Substitutions in a minibinder designed against a Burkholderiales acyl-CoA thioesterase

The target was an acyl-CoA thioesterase from Burkholderiales.

Target sequence: MLSYVHPVRIGFGDCDPAGIVYYPNFFRWFDDAVHAMFFSIGESHDRSREQDLIVWPLADAGASFRAPARYNECIEIHSRVESFTAKTFRVAHRAMRGDTLLAEGWEVRFIGEPHPDDPKRMRAIPLPESLRRLFDDTAAPSAQP

Starting minibinder: MFTFNDEPDAKIFAEAMLDRIRYAVRRYPSPRREALLREYESAFAEEEREAASGKISARELKNAAIQLFNIFLYRMRQ

This is the structural model for those sequences.
């Protein structure tokens, strides 16, 4: 399954006055990690714009916050495509400070297009086969050029 | 272990969706995008007020936040 590690240095703007991370920022870091993961495999916003697609709306999301994170800590967001269907994919996230789990998250996302019958709505498209193969690819990069 | 529950976690989630909208607008500002941000700030505030008063459930607040965020993504690309 496709995975990625996104490093974060926690800044002043990420914290309350006590220097503890404001919990909604974990969702922003999860989103940053998903975009970085797709960029790393060549699946970017630029390709989506060329095809008039919307990337990547939410079907659902959630998180569990296990321990506080603090100003000036370095953390890593470990993300993995956990599963996928014909039209959706699930990403799991673990926010780590070294070996300490700070937060867990999950997102169910899809690729949208304008709905043909209602211009104010969108609909999910089937995941492209090329993307599904990338989600299943667990081979190390050295296995093929 | 801290997990999302019905009310407090739904508010945290809604605030996260609005913060992502703010981030997107501030990275590439324009008069249209600033007007969108004000519209969405008002929409999120109304949903949060209704949840705080009990008029809608925590689950309804979360779903509204998802819908608002998805519609923003759609409108932002236009």
């Amino acid at each position: 399954m496709l995975s990625y590690v996104h490093p974060v240095r926690i800044g002043f703007g990420d914290c309350d006055p006590a220097g503890i991370v404001y919990y909604p920022n974990f969702f922003r870091w999860f989103d940053d990690a998903v975009h970085a993961m797709f960029f790393s495999i060549g699946e970017s916003h630029d390709r989506s714009r060329e095809q008039d697609l919307i990337v990547w709306p939410l079907a659902d999301a959630g998180a569990s916050f296990r321990a506080p994170a603090r100003y000036n800590e370095c953390i890593e967001i470990h993300s993995r495509v956990e599963s996928f269907t014909a039209k959706t994919f699930r990403v799991a996230h673990r926010a780590m400070r070294g070996d300490t789990l700070l937060a867990e998250g999950w997102e169910v996302r899809f690729i949208g297009e304008p709905h043909p019958d209602d211009p104010k709505r969108m609909r999910a498209i089937p995941l492209p086969e090329s993307l599904r193969r990338l989600f299943d690819d667990t081979a190390a990069p050295s296995a093929q050029p | 272990m801290f997990t999302f529950n019905d009310e407090p976690d739904a508010k945290i989630f809604a605030e996260a969706m609005l913060d992502r909208i703010r981030y997107a607008v501030r990275r590439y500002p324009s008069p249209r995008r600033e007007a969108l941000l004000r519209e969405y700030e008002s929409a999120f505030a109304e949903e949060e007020r209704e949840a705080a008063s009990g008029k809608i459930s925590a689950r309804e607040l979360k779903n509204a936040a998802i819908q608002l965020f998805n519609i923003f993504l759609y409108r932002m690309r236009q």

All structures were predicted, and the effect of each change was judged from a computed score for the interface rather than measured.

The first trial, F2L+F4V+N70V, was far inferior to the starting design by the score. In the binder's N-terminal loop, F2 and F4 had lain against target Y23 and F65, while N70 in helix 3 had touched target P57 and hydrogen-bonded to the backbone of L58. Valine cannot make that side-chain bond, and both loop residues became smaller. The variant could not be placed reliably on the target, so the starting sequence remained the working design.

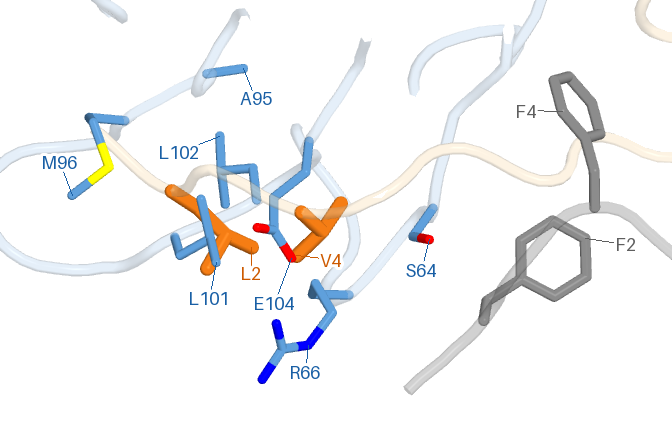
F2L and F4V laid onto the earlier pose near target S64, R66 and E104, with old side chains gray, new ones orange and target residues blue. In every panel, a dashed line is a polar contact in that particular model; a bond that most other predictions lack is treated as absent in the text.

A16L+R20N+F69V also scored far below the working design. In binder helix 1, A16 had fitted against target P24 and F27, and R20 had formed a salt bridge with target D31; in helix 3, F69 had covered target L58. No dependable pose emerged, although crowding at position 16 and reduced reach at the other two were plausible causes.

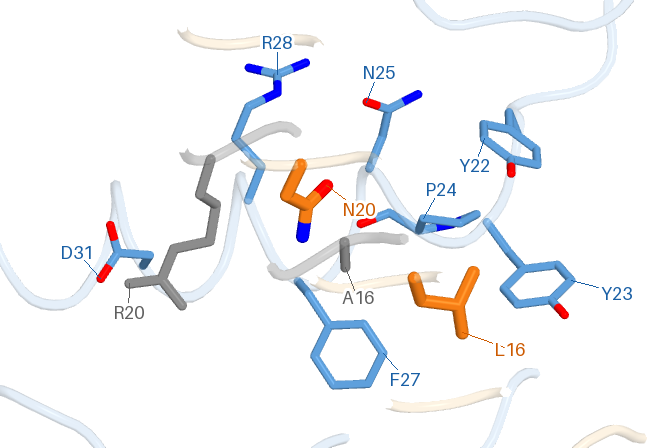
R20N and A16L with target Y22, P24, F27, R28 and D31.

With E15D+K62M, the score indicated an inferior design. The shorter aspartate lost the hydrogen bond from binder E15 to target Y22. Methionine, being uncharged, gave up both the salt bridge from binder K62 to target D60 and its hydrogen bond to the A61 backbone. Binder R59 paired with D60 instead, apparently without making up the loss.

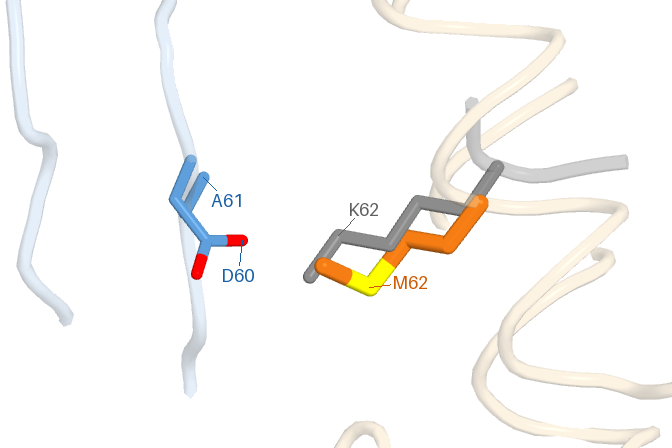
K62M beside target D60 and A61.

The fourth trial, R20L+K62R+F69N, proved markedly inferior. Arginine preserved both polar interactions of binder K62, making it the least likely cause. Binder L20 touched target R28 instead of pairing with D31, and the small, polar N69 abandoned target L58. The binder shifted, and its L73 and R77 lost their contacts further along helix 3.

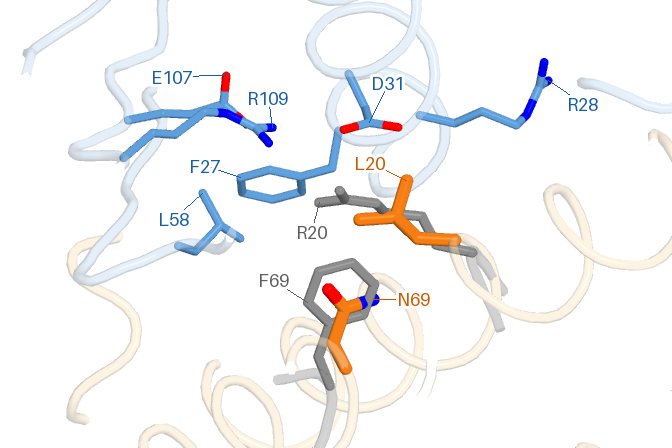
R20L and F69N with target F27, R28, D31 and L58.

K62Y+N70D was likewise much inferior by the score. It yielded no trustworthy pose. Tyrosine removed the binder charge that had paired with target D60, and aspartate lacked the amide hydrogens with which binder N70 had probably bonded to the target L58 backbone. Either loss could have weakened the predicted hold on this strand and its neighbouring loop.

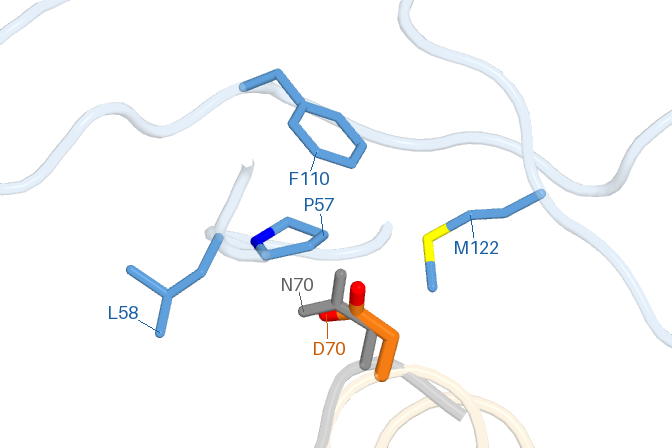
N70D laid onto the earlier pose near target P57, L58, F110 and M122.

M1H+F2W+R20D ranked as inferior to the working design. Binder H1 kept the contact with target R66, and W2 retained target Y23 while adding packing and a backbone hydrogen bond with F65. Binder D20 touched target R28, but it replaced the salt bridge to D31 with a pair of nearby negative charges. That repulsion may have outweighed the added loop contacts.

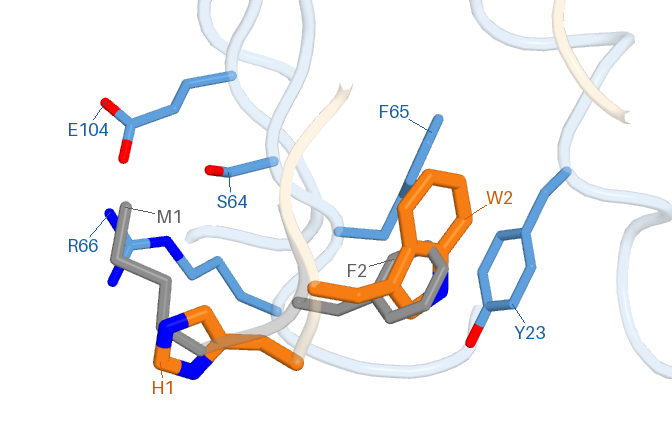
F2W and M1H with target Y23, S64, F65, R66 and E104.

The score placed K62S+I66Q far below the working design. Serine at binder position 62 was too short and lacked the charge to reproduce the lysine's pairing with target D60. Glutamine put a polar group where binder I66 had made hydrophobic contact with target L58. The prediction did not settle on a reliable pose, leaving their separate effects unknown.

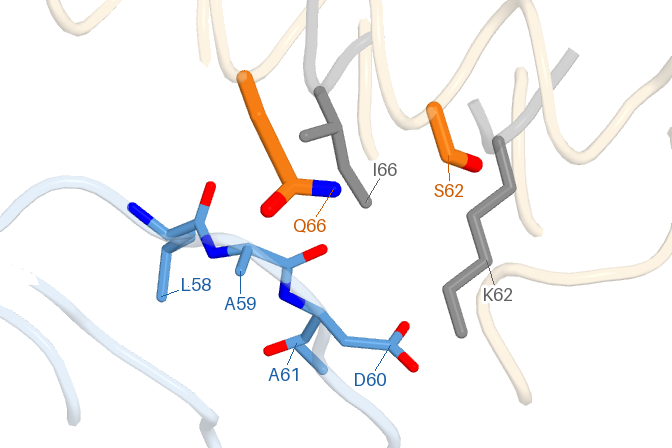
I66Q and K62S with target L58, A59, D60 and A61.

In the eighth trial, A16L+Y74E gave a greatly inferior result. Binder Y74 had nestled among target I54, P114, P119, K120 and R121 and hydrogen-bonded to the P119 backbone; glutamate kept only I54, a poor replacement for a broad ring. Binder L16 retained target P24 but lost F27. The pose moved, creating some new contacts but detaching binder I12, E15 and L73 from their partners.

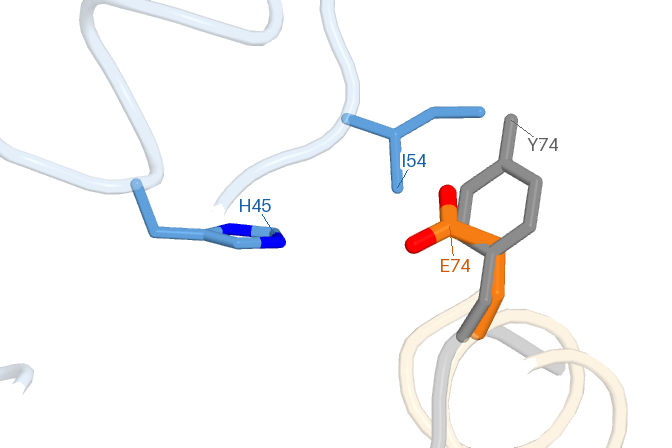
Y74E near target H45 and I54, with the old binder laid onto the new pose.

D19K+R20E+Y74R was also far inferior by the score. Binder K19 reached target Y22, which the aspartate had only grazed, and binder E20 formed a salt bridge with target R28 in place of the one with D31. However, binder R74 held only target I54 and P114, and binder L73 and R77 lost their contacts. The loosened end of helix 3 probably counted for more than the new interactions.

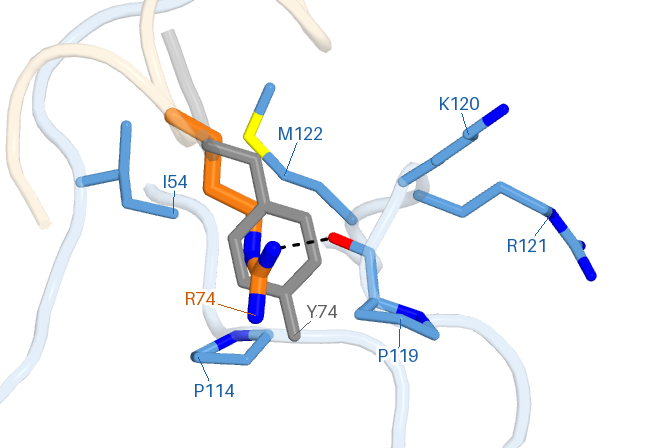
Y74R with target I54, P114, P119, K120, R121 and M122.

M1R+E15M left the score essentially unchanged. Binder R1 brought a like charge near target R66, where methionine had packed, and binder M15 exchanged the hydrogen bond to target Y22 for packing against it. Unless the effects cancelled, neither original interaction was essential. The working design stayed as it was.

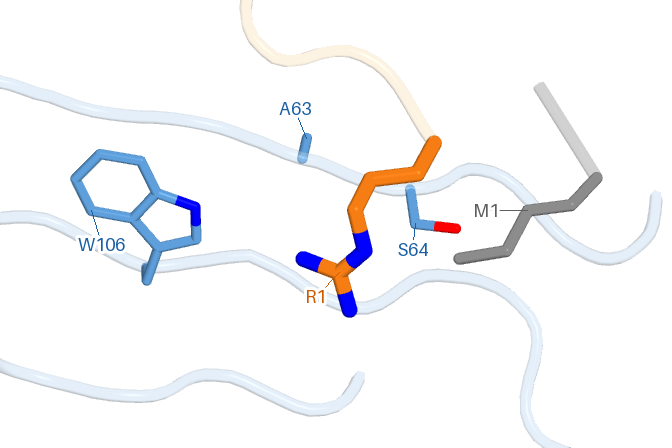
M1R near target A63, S64 and W106, with the old binder laid onto the new pose.

The eleventh trial, E15D+Y74R, came out inferior. This time binder D15 kept the hydrogen bond to target Y22, and binder R74 lay against target I54, P114, P119 and M122 while bonding to the backbones of P119 and R121. These contacts did not explain the decline, though a flexible arginine may suit the site less well than a rigid ring.

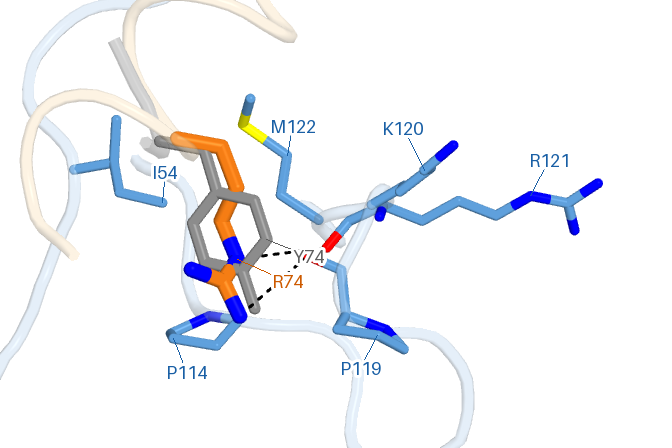
Y74R among target I54, P114, P119, R121 and M122.

E15L+R20M was superior by the score and became the working design. Binder L15 only brushed target Y22 and P24, without the former hydrogen bond. Binder M20 gave up the salt bridge but lay against both target R28 and D31, and it removed a positive charge from near target R109. Methionine's long, neutral chain may have suited these mixed charges. Charge removal alone was not a demonstrated explanation, since asparagine and leucine had appeared here in inferior combinations.

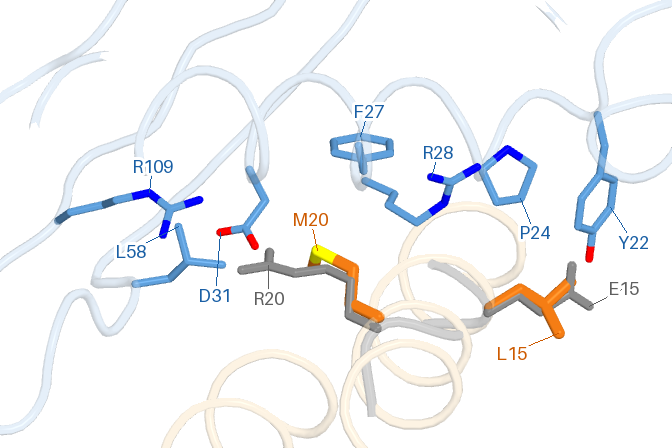
R20M and E15L with target Y22, P24, R28, D31 and R109.

Built on that sequence, M1Y+D19N+F69L was judged inferior. Binder Y1 gained packing on target F65 and R66, binder N19 hydrogen-bonded to target N25, and binder F4 and M17 picked up contacts. Yet binder L69 scarcely reached target L58, and binder L73 left target P57. As with valine and asparagine, a smaller residue at position 69 accompanied a poorer result, suggesting that the phenyl ring mattered.

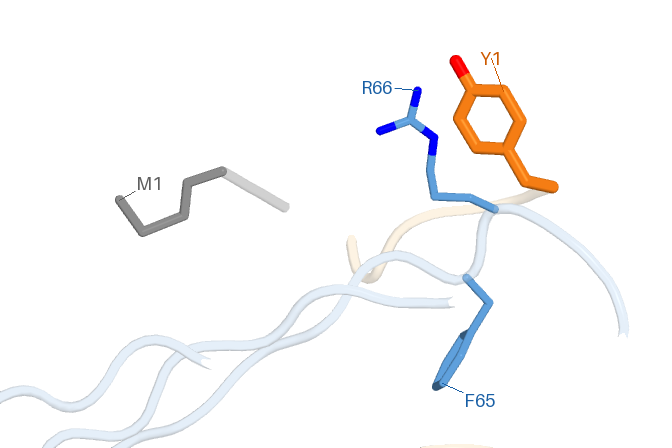
M1Y beside target F65 and R66, with the old binder laid onto the new pose.

D9N+F13A scored as superior, and both substitutions were carried forward. Binder D9 had made no persistent contact, whereas the amide of N9 hydrogen-bonded to the backbone of target A63. Binder A13 kept the phenylalanine's contact with target F27 but lost A61. The new bond, an easier fit for helix 1, or both could have accounted for the gain.

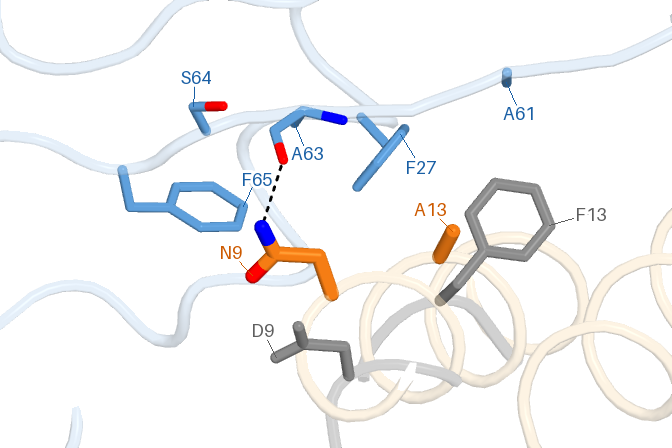
F13A and D9N with target F27, A61, A63, S64 and F65.

The next trial, A16G+D19V+Y23D, was superior by the score and was adopted in turn. Binder G16 largely gave up the alanine's contacts with target P24 and F27, but binder L15 now packed against P24, and binder M17 and M20 against F27. Glycine may have let the helix settle closer, consistent with both poor results involving leucine there. Binder V19 engaged target N25 and R28, which the aspartate had not. Binder D23 kept the tyrosine's contact with R28 but lay near the like charge of target D32, so it was not necessarily helpful itself.

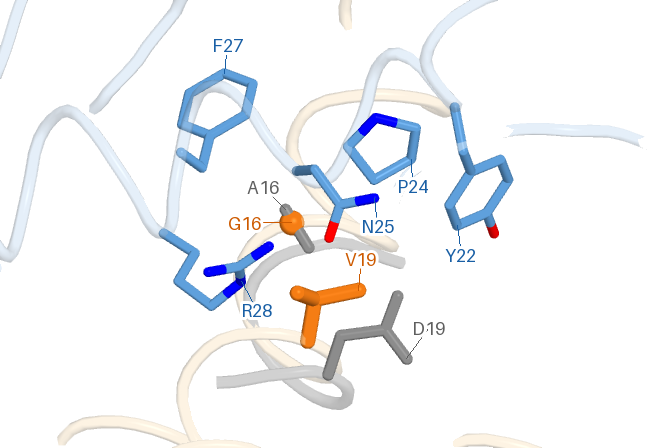
D19V and A16G with target Y22, P24, N25, F27 and R28.

M1G+T3L+I71Y made no appreciable difference to the score and was not retained. None of these binder positions, two in the N-terminal loop and one in helix 3, held a stable contact with the target before or after substitution.

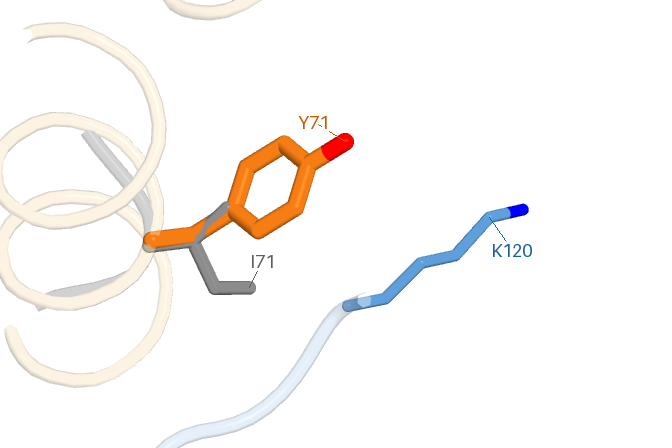
I71Y with target K120.

The best design overall therefore carried D9N+F13A+E15L+A16G+D19V+R20M+Y23D, all in helix 1. It was far superior to the start by the score, and its interface was predicted with confidence.

Final sequence: MFTFNDEPNAKIAALGMLVMIRDAVRRYPSPRREALLREYESAFAEEEREAASGKISARELKNAAIQLFNIFLYRMRQ

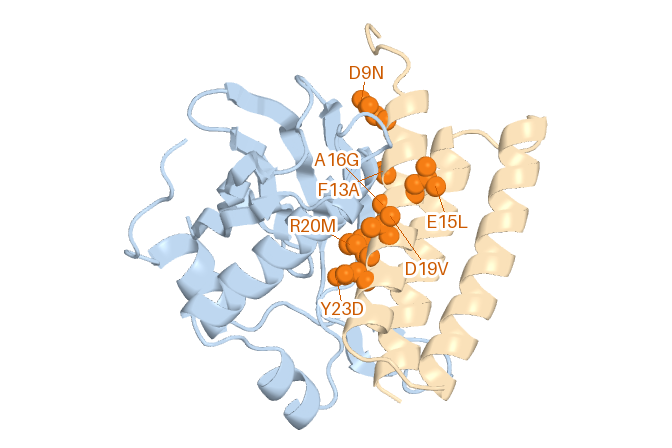
The final complex, with the target pale blue, the binder pale orange and side chains that differ from the start as orange spheres.

Taken together, the predictions favored keeping the original interface side chains of binder helix 3: a positive residue at 62 for target D60 and the A61 backbone, hydrophobic I66 and aromatic F69 against target L58, and an amide at 70 for the L58 backbone. Beyond these, binder L73 covered target I54 and P57, Y74 filled the site formed by target I54, P114 and P119 to R121, and R77 bonded to the backbones of target S48 and L53.

On binder helix 1, they favored small residues at 13 and 16 facing target F27 and P24, with hydrophobic I12, L15, M17, V19 and M20 across the target surface from Y23 to D31. Polar anchors flanked this patch, with binder N9 bonding to the target A63 backbone and binder R27 pairing with target D32. The changes to avoid appeared to be added bulk at binder position 16, an acid at 20, loss of charge at 62, a smaller residue at 69 and replacement of N70 or Y74, while added contacts from the N-terminal loop brought no evident benefit. Because substitutions were always tested in combination, each of these preferences remained an inference.